# Computed redesign of an antibody Fv against a bacterial BolA family protein

The target was a BolA family transcriptional regulator from Bacteria; the sequence used may be one domain of it. The binder was an antibody Fv, a heavy and a light variable domain. All structures were modelled, and whether a change helped or harmed binding was computed, never measured. Residues are numbered sequentially along each chain, not by an antibody scheme.

Target sequence: MDPEEIKRRIEEAIPDCTASIVDTGGGNHFQATVVSKHFEGKTMVEQHRMVYEALRSSLADETIHAMALQTFTPKDYEKRQ

Starting design: VH: QVQLVQSGAEVKKPGSSVKVSCKASGYTLAEKSLHWVRQAPGQGLEWIGWILPEFGWREYNEKFKGKATITADESTNTAYMELSSLRSEDTAVYYCARMSASGGYDYWGQGTLVTVSS VL: DIQMTQSPSTLSASVGDRVTITCRSSQSLTSDDGKSYLEWYQQKPGKAPKLLIYKASTLQSGVPARFSGSGSGTEFTLTISSLQPDDFATYYCFQIWVFPLTFGQGTKVEVK

In the starting model, the antibody sat across a helical face of the target and an adjoining loop. Heavy CDR-H2 covered the helix. Heavy W50 lay against target V45, heavy L52 against target R49 and Y52, and heavy F55 against target Y52, E53 and R56. Heavy E54 formed salt bridges with target R49 and R56, although target E53, also acidic, was close by. Heavy W57 reached furthest, touching target Y52, L59, H65, A66 and M67 and hydrogen-bonding to Y52, to which heavy E59 also hydrogen-bonded. From CDR-H3, heavy M99 met target V45.

The light chain covered the loop formed by target E40, G41, K42 and T43, and the start of the helix beyond it. Light D33 and Y37 hydrogen-bonded to the loop's backbone, and light K35 rested on target G41. Light D32 lay near target K75 but also near the acidic E40 and D76. In CDR-L3, light I96 touched target T43, light V98 touched M44, and light F99 sat among M44, V45 and H48.

This design was the first baseline. Each variant was compared with the baseline of its time and replaced it only if predicted to be better.

## 1. Light F99S

Light F99, in CDR-L3, was changed to serine. The variant was less likely to bind than the baseline, by the model, and was not carried forward. The phenylalanine had lain against target M44, V45 and H48, whereas the serine could not be placed with confidence. A small polar side chain probably could not replace the aromatic ring's contact with this largely greasy patch.

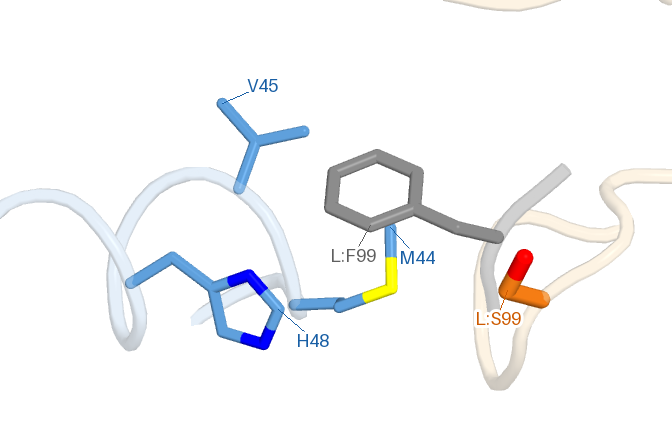
Close-up of light F99S with target residues M44, V45 and H48, showing the old side chain in gray, the new one in orange and the target in blue. Throughout, dashed lines are the polar contacts of just the one model drawn; the text counts only contacts that most of the models share.

## 2. Heavy S33I

Heavy S33, in CDR-H1, was changed to isoleucine. This was predicted to be damaging, and the baseline stayed as it was. The serine had made only slight contact with target V45, and the position of the isoleucine was uncertain in the model. A greasy residue might have been expected to suit a valine; perhaps the added bulk was poorly accommodated, but the contacts do not settle it.

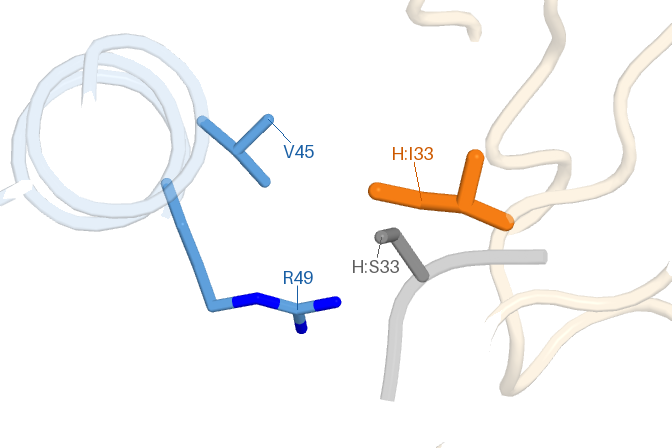
Close-up of heavy S33I, with target residues V45 and R49 drawn.

## 3. Heavy F55L and light D33N

Heavy F55, in CDR-H2, was changed to leucine, and light D33, in CDR-L1, to asparagine. Together the changes were predicted to be advantageous, and the variant became the new baseline. Heavy L55 still lay against target Y52 and R56 but no longer against the acidic E53. Light N33 lost the hydrogen bond that D33 had made to the backbone of target G41, keeping only a marginal contact with E40 and G41. Elsewhere, heavy E59 came to rest against target Y52. Leucine may have sufficed because it kept the greasy contact with Y52, but the gain cannot be divided between the two changes.

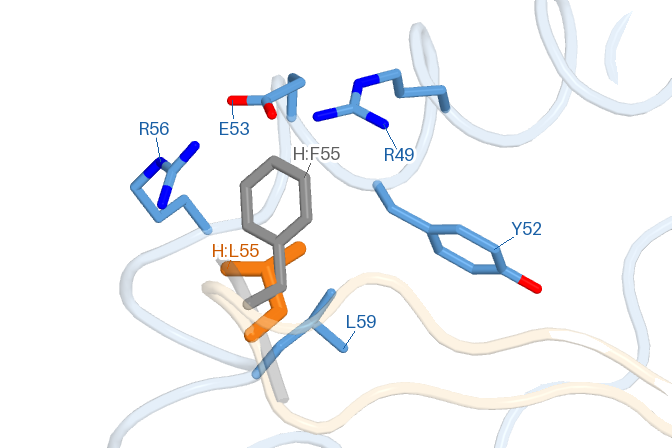
Close-up of heavy F55L, with target residues R49, Y52, E53, R56 and L59 drawn.

## 4. Heavy W57V

Heavy W57, in CDR-H2, was changed to valine. The variant was far more likely to bind than the baseline, by the model, and replaced it. The tryptophan had touched target Y52, L59, H65, A66 and M67, with a hydrogen bond to Y52. The valine kept only the contacts with Y52 and L59, while neighbouring heavy E54 settled against target R56. Since contacts were lost overall at this position, the likeliest explanation is that a smaller side chain fitted better here than the bulky tryptophan.

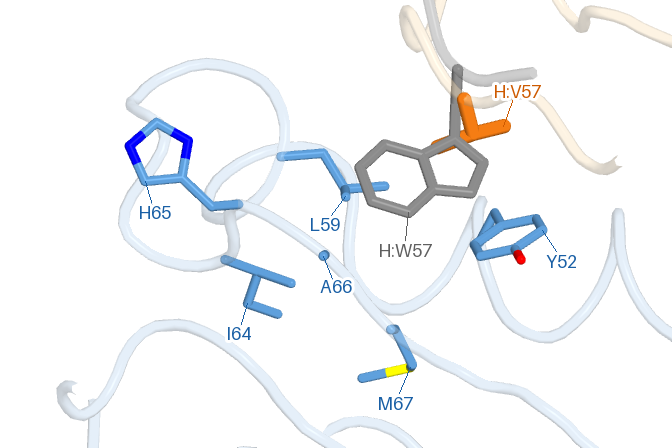
Close-up of heavy W57V, with target residues Y52, L59, I64, H65, A66 and M67 drawn.

## 5. Light D32Y and light I96T

Light D32, in CDR-L1, was changed to tyrosine, and light I96, in CDR-L3, to threonine. The pair was predicted to be severely damaging, and neither change was kept. Light Y32 moved onto target K75, away from the acidic E40 that D32 had faced. Light T96 gave up the isoleucine's contact with target T43 for a slight one with M44. Light W97 also lost its contact with T43 and its backbone pairing with M44, and heavy E59 its contact with H48. New hydrogen bonds from light Y37 and K55 to the loop's backbone did not compensate. The loosened CDR-L3 contacts probably contributed, but this variant alone could not show which change did the harm.

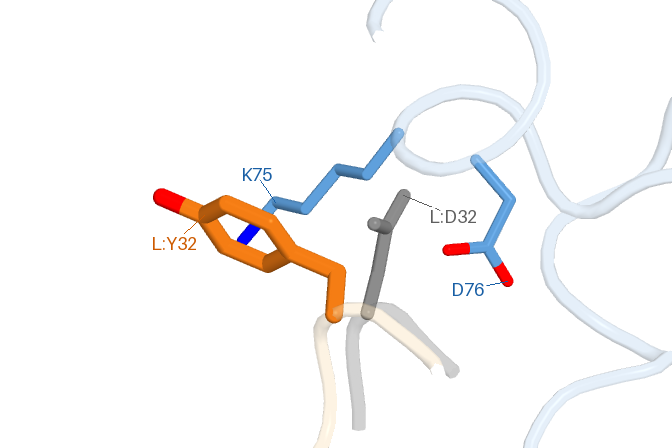
Close-up of light D32Y, the old binder laid onto the new pose, with target residues K75 and D76 drawn.

## 6. Light S31A

Light S31, in CDR-L1, was changed to alanine. The variant was more likely to bind than the baseline, by the model, and became the new one. The serine had only grazed target G41, whereas the alanine lay against it, and heavy L52 regained its contact with target Y52. The serine's hydroxyl had no recorded partner on the target, so losing it probably cost little.

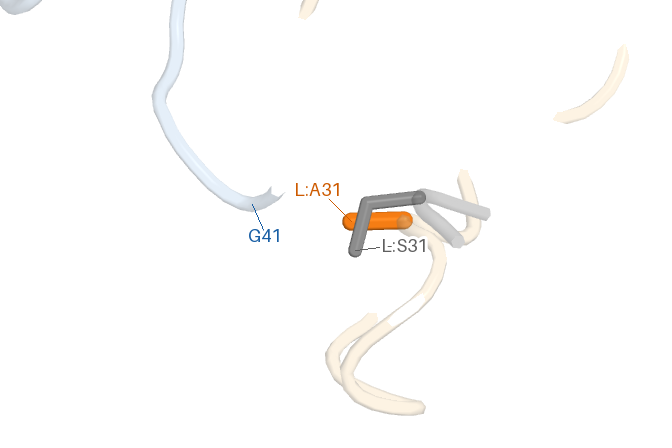
Close-up of light S31A, with target residue G41 drawn.

## 7. Light I96T and light W97R

Two neighbours in CDR-L3 were changed, light I96 to threonine and light W97 to arginine. The double variant was less likely to bind, by the model, and the baseline was retained. Light T96 kept the contact with target T43 and took over the backbone pairing with M44. Light R97 formed a salt bridge with target D76 but abandoned the tryptophan's contacts with G41, K42 and T43. On the heavy chain, L52 lost target Y52 and V57 lost L59. The new salt bridge apparently did not repay the lost aromatic surface, though the two changes could not be separated here.

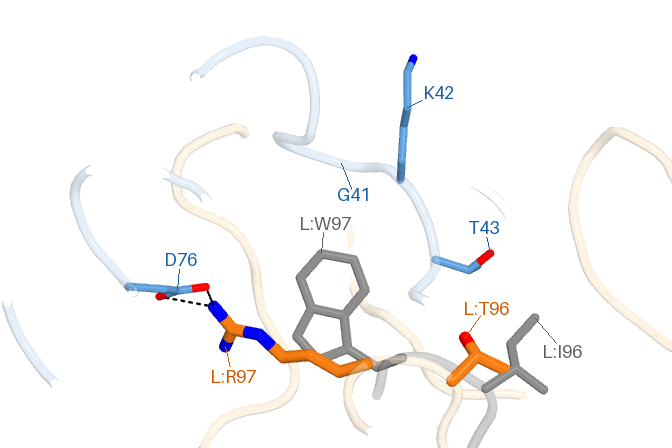
Close-up of light W97R and light I96T, with target residues G41, K42, T43 and D76 drawn.

## 8. Light W97R

Light W97 was changed to arginine on its own. It was predicted to be damaging, and the baseline did not change. The arginine again paired with target D76, and again the tryptophan's contacts with G41, K42 and T43 disappeared, along with the backbone pairing to M44. Heavy L52 also withdrew from target Y52. This isolated the penalty at position 97, probably reflecting the loss of a broad aromatic side chain over the loop.

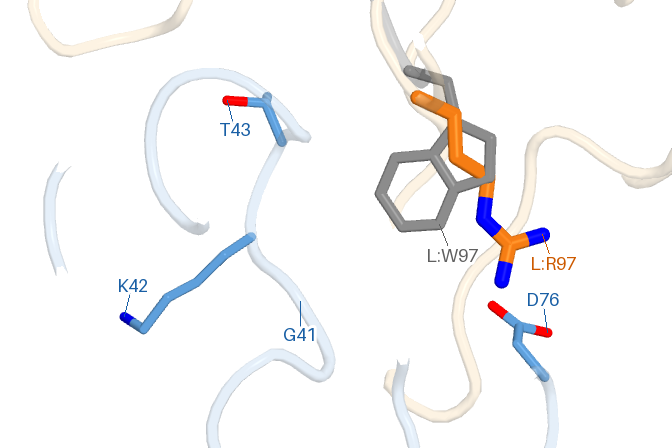
Close-up of light W97R alone, with target residues G41, K42, T43 and D76 drawn.

## 9. Light I96T

Light I96 was changed to threonine on its own. The variant was much less likely to bind than the baseline, by the model, and was set aside. Only slight contacts with target T43 and M44 remained, and light W97 lost both its contact with T43 and its backbone pairing with M44. Heavy E54 gained a salt bridge with target R49, but also came close to the like-charged E53. The more polar threonine was probably a weaker greasy anchor than isoleucine. Why the change looked worse alone than alongside W97R is not explained by the contacts.

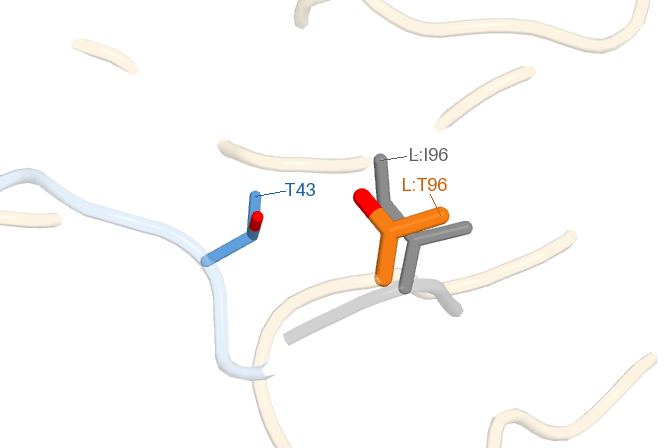
Close-up of light I96T, with target residue T43 drawn.

## 10. Light D32Y

Light D32 was changed to tyrosine on its own. This was predicted to be severely damaging, and the baseline was kept. The change removed an acidic residue from beside the acidic target E40, placed an aromatic ring against target K75, and was accompanied by a salt bridge from heavy E54 to target R49. All of this looks favourable on paper, so the listed contacts do not explain the result.

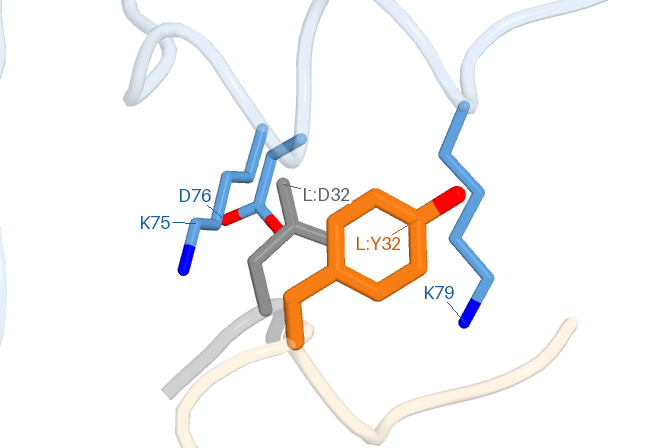
Close-up of light D32Y alone, the old binder laid onto the new pose, with target residues K75, D76 and K79 drawn.

## 11. Light F99L

Light F99 was changed to leucine. The variant was much less likely to bind, by the model, and did not replace the baseline. The leucine still touched target M44 and H48 but lost V45. Light L101 moved onto V45, while heavy M99 left it and heavy L52 left Y52. Since leucine is itself greasy, the aromatic ring seems to have mattered here. Why leucine fared worse than serine had against the earlier baseline remains unclear.

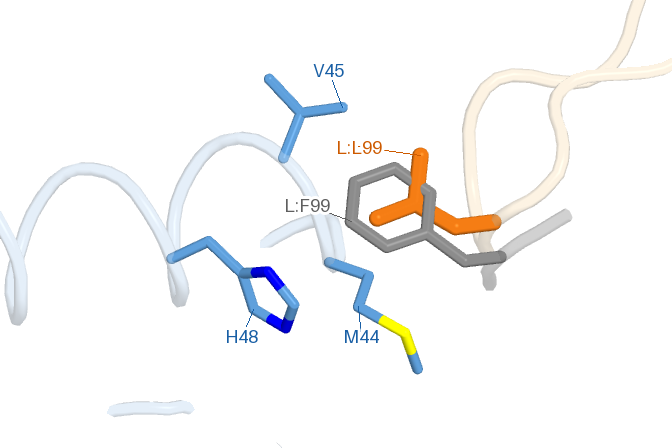
Close-up of light F99L, with target residues M44, V45 and H48 drawn.

## 12. Heavy A101D and light W97R

Heavy A101, in CDR-H3, was changed to aspartate, and light W97 to arginine. Together they were predicted to be damaging, and the baseline stood. Heavy A101 had no steady target contact, and D101 only grazed the acidic target E46. Light R97 kept the backbone pairing with target M44 but lost the tryptophan's contacts with G41, K42 and T43, this time without a salt bridge to D76. W97R had already been unfavourable alone, so the effect of A101D remains undetermined.

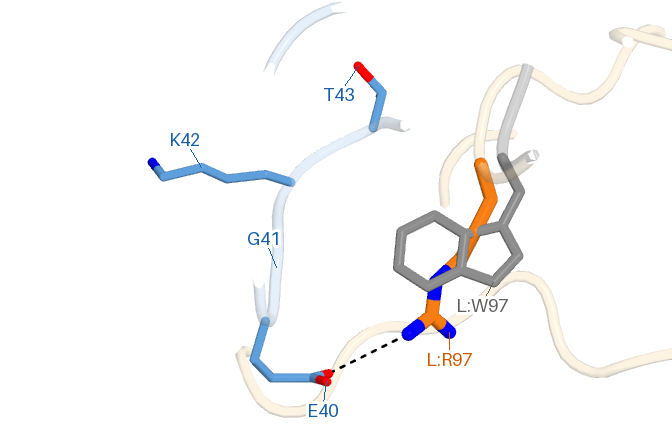
Close-up of light W97R, with target residues E40, G41, K42 and T43 drawn.

## 13. Heavy L55N and heavy V57G

Two CDR-H2 residues were changed, heavy L55 to asparagine and heavy V57 to glycine. The pair was predicted to be tolerated, about level with the baseline, and was not carried forward. Heavy N55 kept its contacts with target Y52 and R56 and added a hydrogen bond to E53. Heavy G57 only grazed Y52 and L59. The new polar contact may have offset the lost greasy one, but the two effects were not separated.

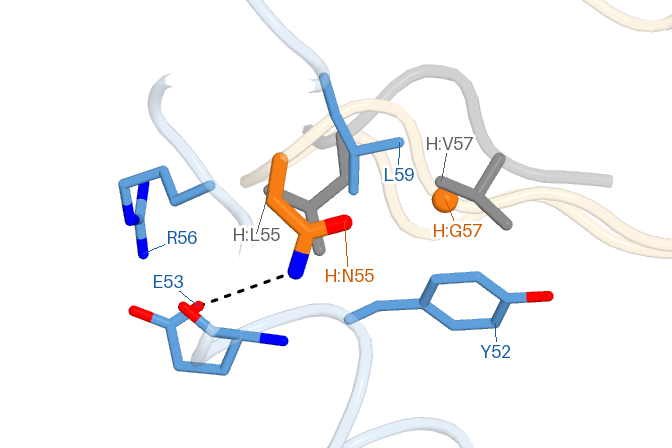
Close-up of heavy L55N and heavy V57G, with target residues Y52, E53, R56 and L59 drawn.

## 14. Heavy H35R

Heavy H35, in CDR-H1, was changed to arginine. The change was predicted to be severely damaging, and the baseline remained in place. The histidine had made slight contact with target V45; the arginine made no steady contact, and the modelled pose shifted. Heavy L52 lost target Y52, and heavy M99 lost V45. A longer, charged side chain was probably unwelcome beside this greasy contact.

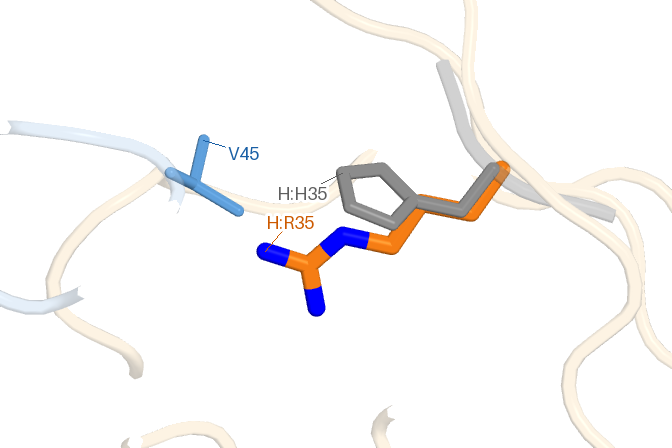
Close-up of heavy H35R, with target residue V45 drawn.

## 15. Heavy L52D and light D32Y

Heavy L52, in CDR-H2, was changed to aspartate, and light D32 to tyrosine. The double variant was less likely to bind than the baseline, by the model, and was rejected. Heavy D52 formed a salt bridge with target R49 but gave up the leucine's contact with Y52. Light Y32 lay against target K75 and hydrogen-bonded through its backbone to D76. D32Y had been harmful alone, so this result did not reveal what L52D contributed.

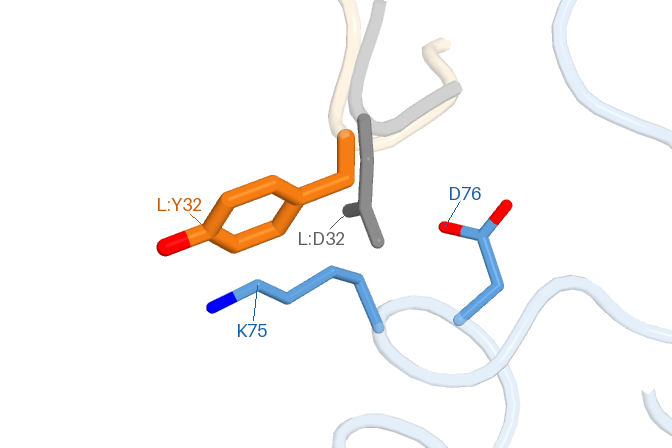
Close-up of light D32Y from the double variant, the old binder laid onto the new pose, with target residues K75 and D76 drawn.

## 16. Heavy E31D

Heavy E31, in CDR-H1, was changed to aspartate. It was predicted to be neutral, and the baseline was left unchanged. The glutamate had no steady target contact, and the aspartate only grazed target R49. Retaining the negative charge at a peripheral position probably altered little.

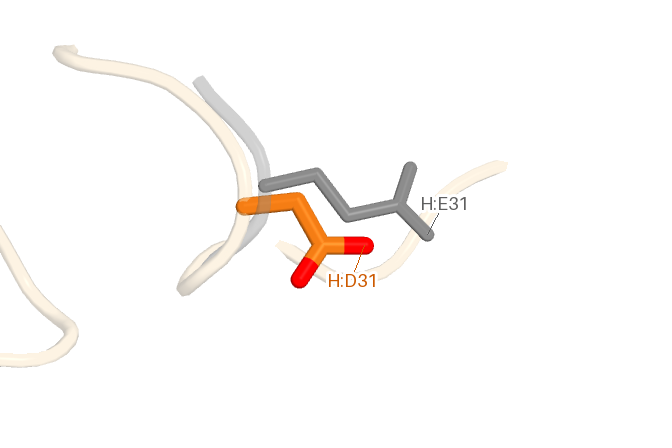
Close-up of heavy E31D, with no target residue close enough to be drawn.

## 17. Heavy L52D

Heavy L52 was changed to aspartate on its own. The variant was predicted to be damaging, and the baseline was kept. The aspartate again formed a salt bridge with target R49 and lost Y52. Light W97 also lost its contacts with target K42 and T43 and its backbone pairing with M44. The added charge pair evidently did not make up, in the model, for losing a greasy side chain against Y52.

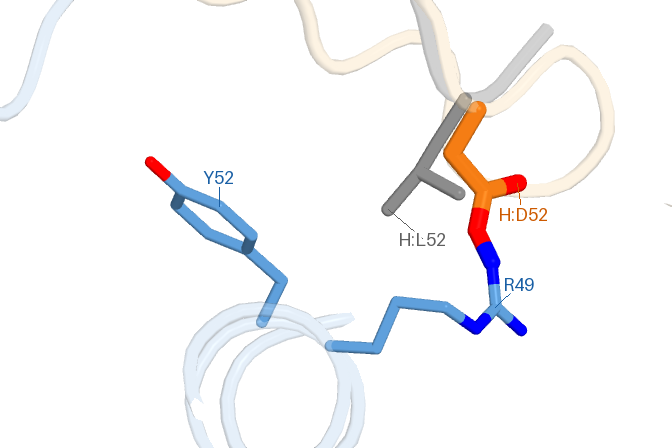
Close-up of heavy L52D, with target residues R49 and Y52 drawn.

## The final design and what the target favoured

The best design was therefore the baseline set by light S31A, which also carried heavy F55L, heavy W57V and light D33N. It was predicted to be far more likely to bind than the starting design, with a confidently modelled interface.

Final design: VH: QVQLVQSGAEVKKPGSSVKVSCKASGYTLAEKSLHWVRQAPGQGLEWIGWILPELGVREYNEKFKGKATITADESTNTAYMELSSLRSEDTAVYYCARMSASGGYDYWGQGTLVTVSS VL: DIQMTQSPSTLSASVGDRVTITCRSSQSLTADNGKSYLEWYQQKPGKAPKLLIYKASTLQSGVPARFSGSGSGTEFTLTISSLQPDDFATYYCFQIWVFPLTFGQGTKVEVK

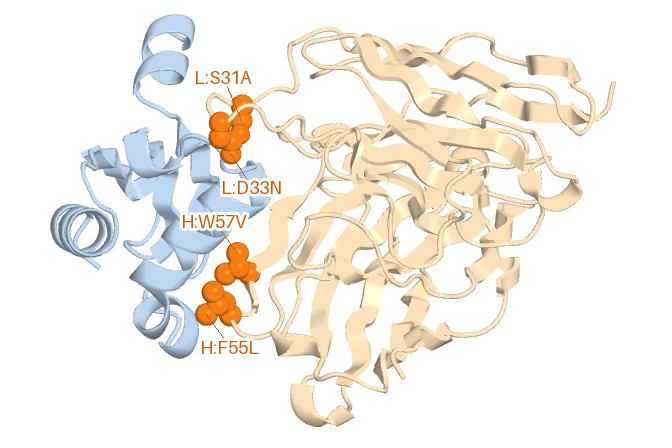
The whole final complex, with the target in pale blue, the binder in pale orange and the side chains that differ from the start as orange spheres.

On the helix, the predictions favoured greasy side chains of moderate size from CDR-H2. Leucine at heavy 52, against target Y52 and R49, was preferred to aspartate even though the latter gained a salt bridge. At heavy 57, valine was strongly preferred to tryptophan. Heavy 55 appeared more permissive: leucine arrived in a favourable pair and asparagine in a neutral one, so neither was tested alone. Near target V45, the predictions disfavoured isoleucine at heavy 33 and, more strongly, arginine at heavy 35.

On the loop and the adjoining end of the helix, CDR-L3 carried much of the interface. The predictions favoured isoleucine at light 96, tryptophan at light 97 spread over target G41, K42 and T43, and phenylalanine at light 99 against M44, V45 and H48. Arginine at 97 was unfavourable even when it found an acidic partner, and neither serine nor leucine replaced the phenylalanine.

In CDR-L1, a small alanine at light 31 was favoured against target G41. Aspartate was best kept at light 32, for reasons the contacts did not reveal, while asparagine at light 33 was supported only as part of a pair. Overall, the predictions favoured preserving the greasy and aromatic contacts, trimming bulk at heavy 57, and not trading those contacts for a new salt bridge.